# A nanobody against ThiS, one round at a time

The starting design was a 125-residue nanobody, modelled against the sulfur carrier protein ThiS from Chlorobiaceae and holding it with CDR2, CDR3 and part of the framework.

Target sequence: MSTIHITLNGQKRELPSGSSVADLLKLESADSLKVAVVVNEQIVRPDDRASHLLQKSDQVEILVFAGGG

Starting design: EVQLVESGGGLVQPGGSLTLSCAASGFTVSSYIMAWYRQAPGKKRELVAGITTDGRKGYMDSVKGRFTISRDNAKNSVYLQMNSLRAEDTAVYYCATNLEVPDALSDDGEDLDLWGQGTLVTVSS

All structures and binding effects here were computed rather than measured, and could be mistaken. Residues are numbered sequentially along each chain, not by an antibody scheme.

In CDR2, the backbone of Y59 hydrogen-bonded to that of target E41 and I43, and R56 formed a salt bridge with target E61. Framework residues L47, D61 and K64 gathered around the target loop from N40 to I43. In CDR3, V101, A104 and D111 lay against target F65, while L105 rested on target L63 and bonded to the backbone of target A36. Binder D107 paired with target R49, and binder D108 and E110 with target K34.

Each round started from the incumbent, the best design so far, and its substitutions were carried forward only if the variant came out ahead.

## The CDR2 backbone and the middle of CDR3

Round 1 made Y59->F, which was predicted to be neutral for binding. The backbone hydrogen bonds to target E41 and I43 persisted. Phenylalanine is tyrosine without the hydroxyl, so that group seemed to contribute little.

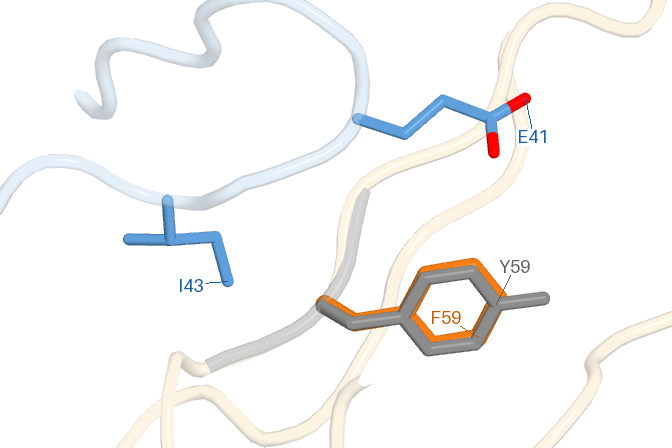
Y59->F beside target E41 and I43, with the old side chain gray, the new one orange and target residues blue. Dashes in these pictures mark polar contacts in a single prediction; a bond that most other predictions lack is treated as absent in the text.

Round 2 tried L105->M, which left modelled binding about as it was. Methionine still rested on target L63, although the backbone bond to target A36 disappeared, as did the salt bridge from binder D108 to target K34. A flexible hydrophobic side chain of similar size was apparently an adequate stand-in.

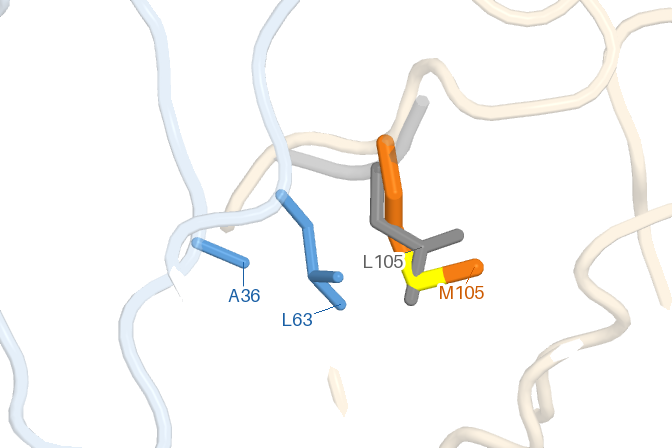
L105->M with target A36 and L63.

Round 3 combined D103->F and S106->T, and the predicted verdict was an improved binder, which became the incumbent. D103 had only grazed target L63 and V64, whereas F103 lay against target F65 and bonded to its backbone. T106 kept serine's contact with target K34. Binder L105 gained a backbone bond to target L63, binder A104 shifted from target F65 to V64, and binder D108 lost its salt bridge. Replacing a charge with a ring beside hydrophobic residues plausibly helped, but neither substitution was tested alone.

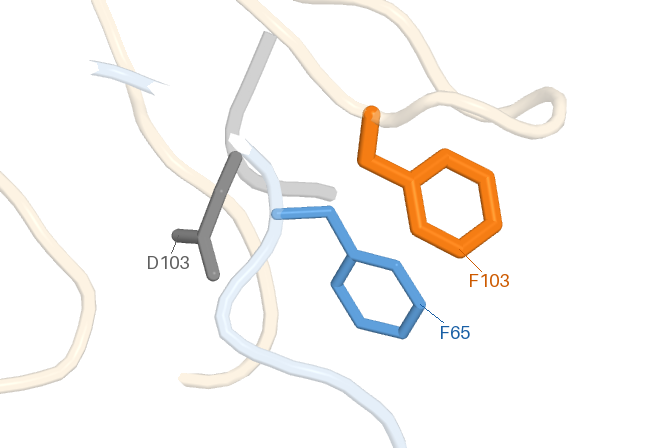
D103->F with target F65, the old binder laid onto the new pose.

In round 4, the variant with F103->D and D107->E was expected to bind more weakly than the incumbent. Position 103 lost its hold on target F65, and binder L105 lost its backbone bond to target L63. E107 kept aspartate's contacts with target P46 and R49. That pattern pointed to the missing ring as the likelier cause, without excluding a cost from the longer acid.

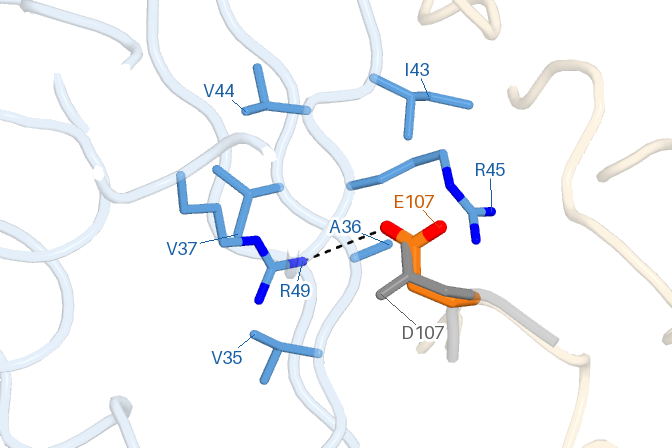
D107->E among target residues including A36, I43, R45 and R49.

Round 5 paired Y59->F with A104->L, and as far as computed binding went, the pair was neutral. F59 again kept the backbone bonds to target E41 and I43. L104 touched target V64 as alanine had, while binder F103 lost its backbone bond to target F65. The extra hydrophobic bulk found no new partner.

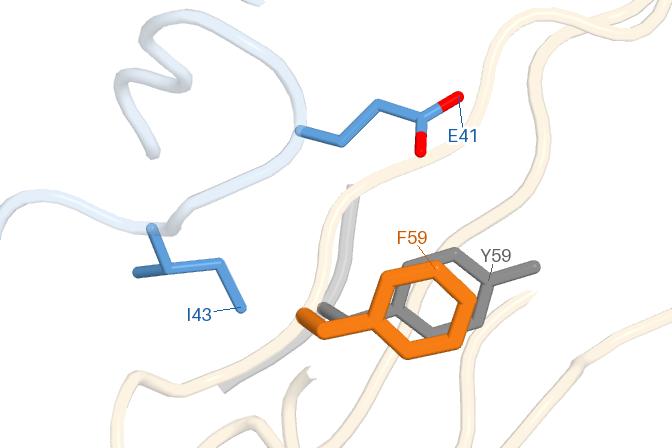
Y59->F with target E41 and I43.

Round 6 introduced K57->Y and D107->Q, and their predicted effect was to weaken binding greatly. The variant could not be placed reliably on the target, so its contacts were unknown. Previously, K57 had only skimmed target V38 and E41, while D107 had paired with target R49. Neutral glutamine cannot form that salt bridge, which offered one explanation, though the bulky tyrosine may also have interfered.

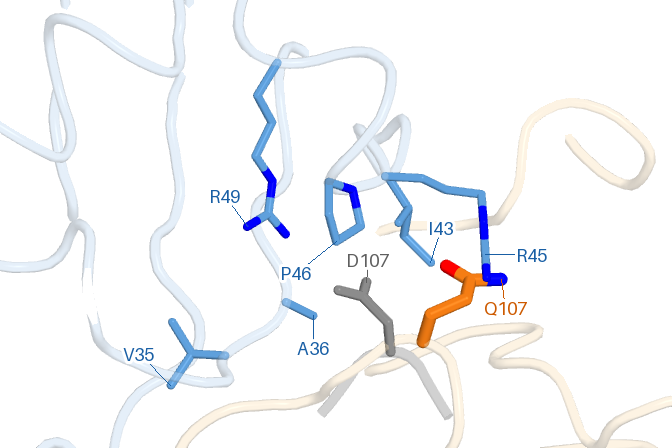
D107->Q near target I43, R45, P46 and R49, the variant laid onto the earlier design's pose.

## Around the target's hydrophobic patch and the E41 loop

Round 7 made V101->Y, and the computed verdict was a better binder, so Y101 joined the incumbent. By this stage V101 had no persistent contact with the target, and the tyrosine had none either. The contacts did not explain the gain.

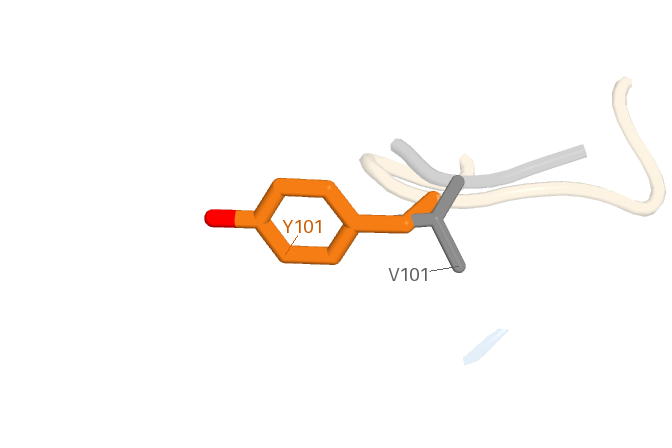
V101->Y, with no target residue close enough to be drawn.

In round 8, the G58->N variant was expected to bind far more weakly than the incumbent, and it had no dependable binding position. G58 had sat lightly against target V38, E41 and I43, next to the backbone bonds of binder Y59. Glycine has no side chain and lets chains approach closely, so asparagine probably lacked room.

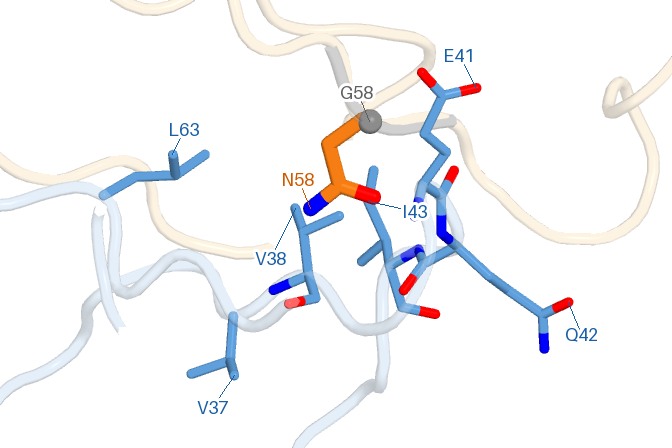
G58->N near target V38, E41, Q42 and I43, the variant laid onto the earlier design's pose.

Round 9 combined Y32->Q and L105->Y, which together were predicted to be detrimental to binding. In CDR1, Q32 just reached target A66, where tyrosine had made no lasting contact. Y105 lay against target L33, V35 and V64, giving up leucine's packing on target L63 and its backbone bonds to target A36 and L63. Binder D107 also slipped off target P46. The ring may have been too large for leucine's place, although Q32 could have shared the blame.

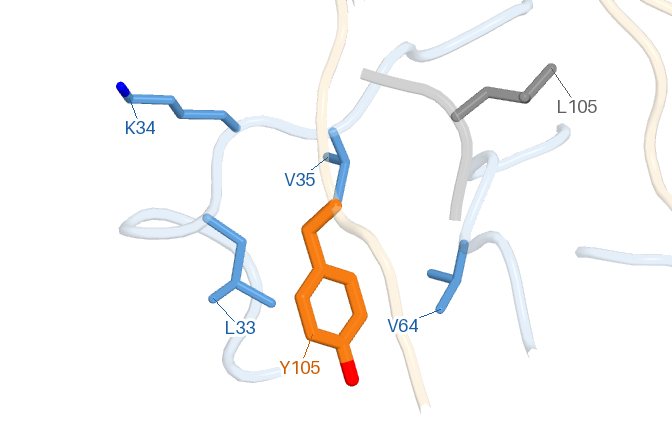
L105->Y with target L33, K34, V35 and V64, the old binder laid onto the new pose.

Round 10 tried Y59->R, which sharply weakened modelled binding and left the nanobody's placement uncertain. Y59 had bonded to target E41 and I43 through backbone atoms that arginine also has, so those contacts alone did not explain the result. Since phenylalanine had been tolerated, an aromatic ring perhaps supported this stretch of the binder in a way that a flexible, charged chain could not.

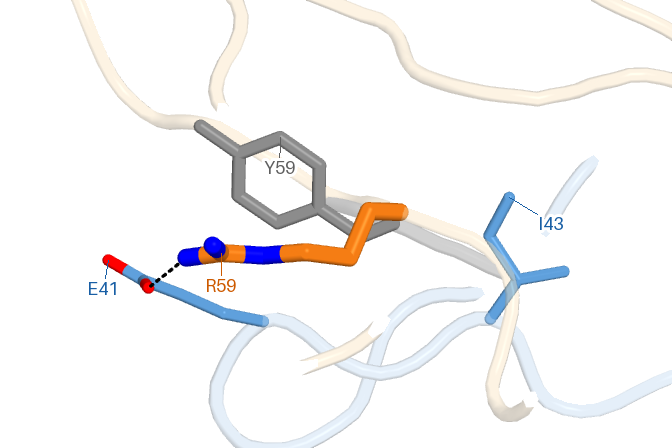
Y59->R with target E41 and I43.

Round 11 made L105->I, and the prediction was an improved binder, which took over as incumbent. Isoleucine kept the backbone bonds to target A36 and L63 and the packing against L63, while binder A104 lost contact with target V64. No new contact accounted for the gain. Isoleucine branches closer to the backbone than leucine or methionine and favors extended conformations, so it may have steadied the bonded segment without adding bulk.

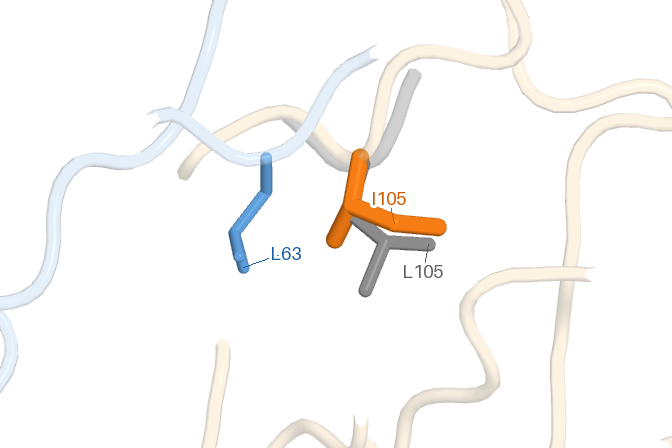
L105->I with target L63.

In round 12, the variant carrying I33->L and I105->Y was expected to bind much less tightly, and no trustworthy arrangement of the complex emerged. In the incumbent, I33 of CDR1 had leaned on target L63 and V64, and I105 also on L63, so the substitutions disturbed the same hydrophobic patch. Tyrosine at 105 had now appeared in two unfavorable variants, though never alone.

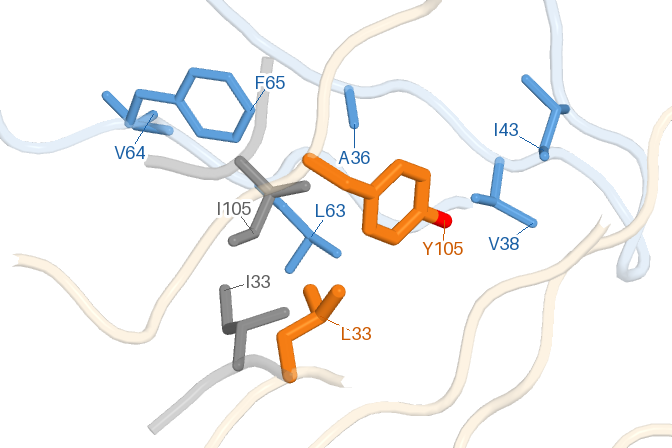
I105->Y and I33->L among target residues including A36, L63, V64 and F65.

## Facing target E61, F65 and A66

Round 13 tested R56->H, which was neutral as far as predicted binding went. Histidine stayed against target E61 and replaced the salt bridge with a hydrogen bond, suggesting that a polar partner sufficed there. Elsewhere, binder I33 and T53 gained contact with target F65, while T53 left target A66 and binder Y101 left F65. The incumbent kept R56.

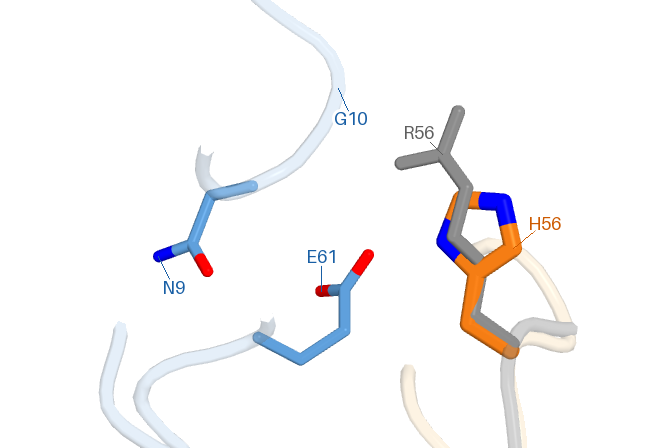
R56->H with target N9, G10 and E61.

Round 14 made Y32->M, which left computed binding essentially unchanged. Y32 had only brushed target A66, and methionine made no lasting contact, as might be expected at the rim of an interface. Binder A104 regained target V64, while binder T53 and Y101 lost target A66 and F65, respectively.

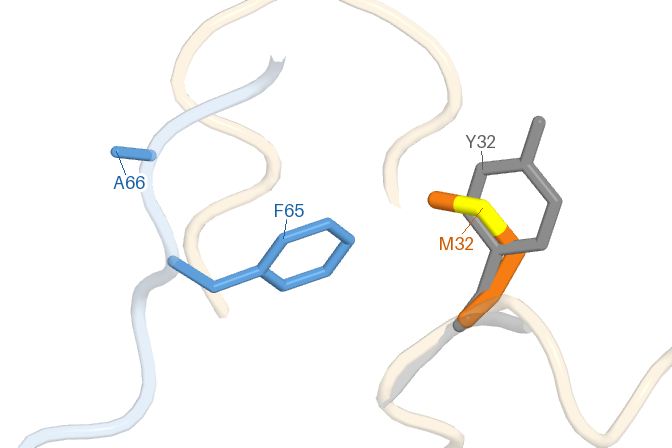
Y32->M with target F65 and A66.

Round 15 tried Y101->G, and the modelled verdict was an impaired binder. Although Y101 had lacked a stable contact when introduced, it lay against target F65 in this incumbent. Glycine removed that contact, and the backbone bond to F65 passed from binder P102 to F103. Tyrosine had now outperformed both valine and glycine, perhaps because its ring helped shape the loop as well as covering F65.

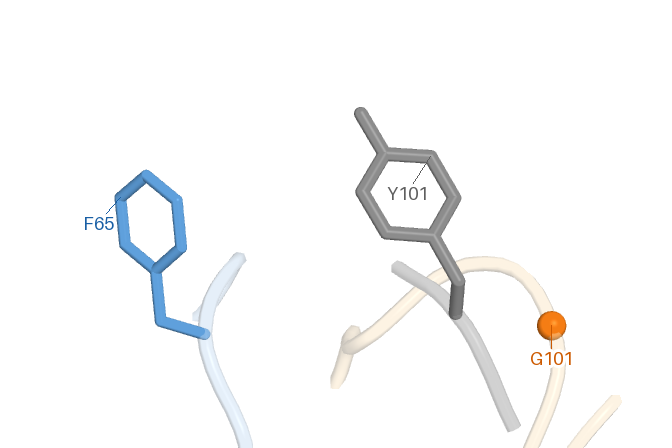
Y101->G with target F65.

## CDR2 beside target V38 and I43

In round 16, the variant with T52->G and G58->M was expected to bind far more weakly, and it could not be positioned with confidence. T52 had made only glancing contact with target E61 and L63, and G58 with target V38, E41 and I43. Crowding at 58 would fit both this result and the earlier one with asparagine, although glycine at 52 might also have loosened CDR2.

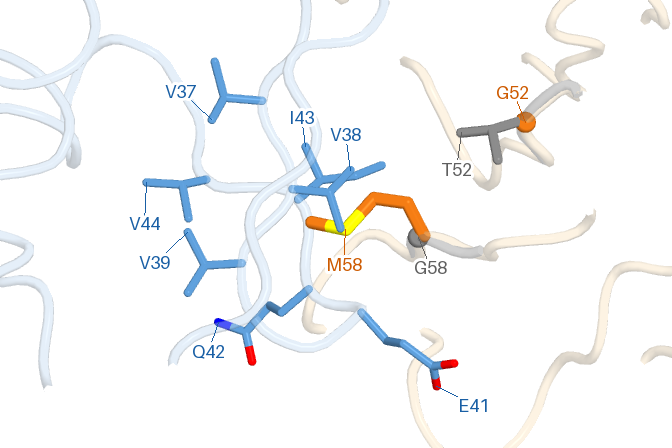
G58->M and T52->G with target residues including V38, E41 and I43, the variant laid onto the earlier design's pose.

## The whole interface

The best design was the incumbent from round 11, carrying V101->Y, D103->F, L105->I and S106->T, all in CDR3. It was predicted to be a far better binder than the starting design, and its interface was modelled with confidence.

Final design: EVQLVESGGGLVQPGGSLTLSCAASGFTVSSYIMAWYRQAPGKKRELVAGITTDGRKGYMDSVKGRFTISRDNAKNSVYLQMNSLRAEDTAVYYCATNLEYPFAITDDGEDLDLWGQGTLVTVSS

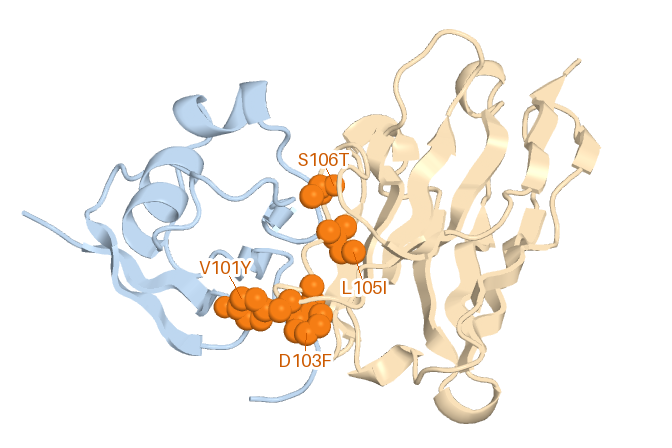
The final complex, with the target pale blue, the binder pale orange and side chains that differ from the start as orange spheres.

The predictions favored hydrophobic cover over the target stretch from L63 to A66. Aromatic rings at binder 101 and 103 met target F65, and binder I33 and I105 met target L63, with isoleucine the best residue tried at 105. Backbone hydrogen bonds tied binder Y59 to target E41 and I43, binder P102 to target F65, and binder I105 to target A36 and L63. In CDR2, the preference was for glycine at 58 and an aromatic ring at 59, with or without the hydroxyl.

Around this core, the favored design kept acids at binder 107 and 110 opposite target R49 and K34, although neither was tested in isolation, and its framework contacts with the target loop from N40 to I43 were never varied. Either arginine or histidine at binder 56 suited target E61, and binder positions 32 and 104 tolerated some change. The predictions argued most directly against a side chain at binder 58, arginine at 59 and glycine at 101. On the weaker evidence of paired substitutions, they also discouraged aspartate at 103, tyrosine at 105 and loss of the charge at 107.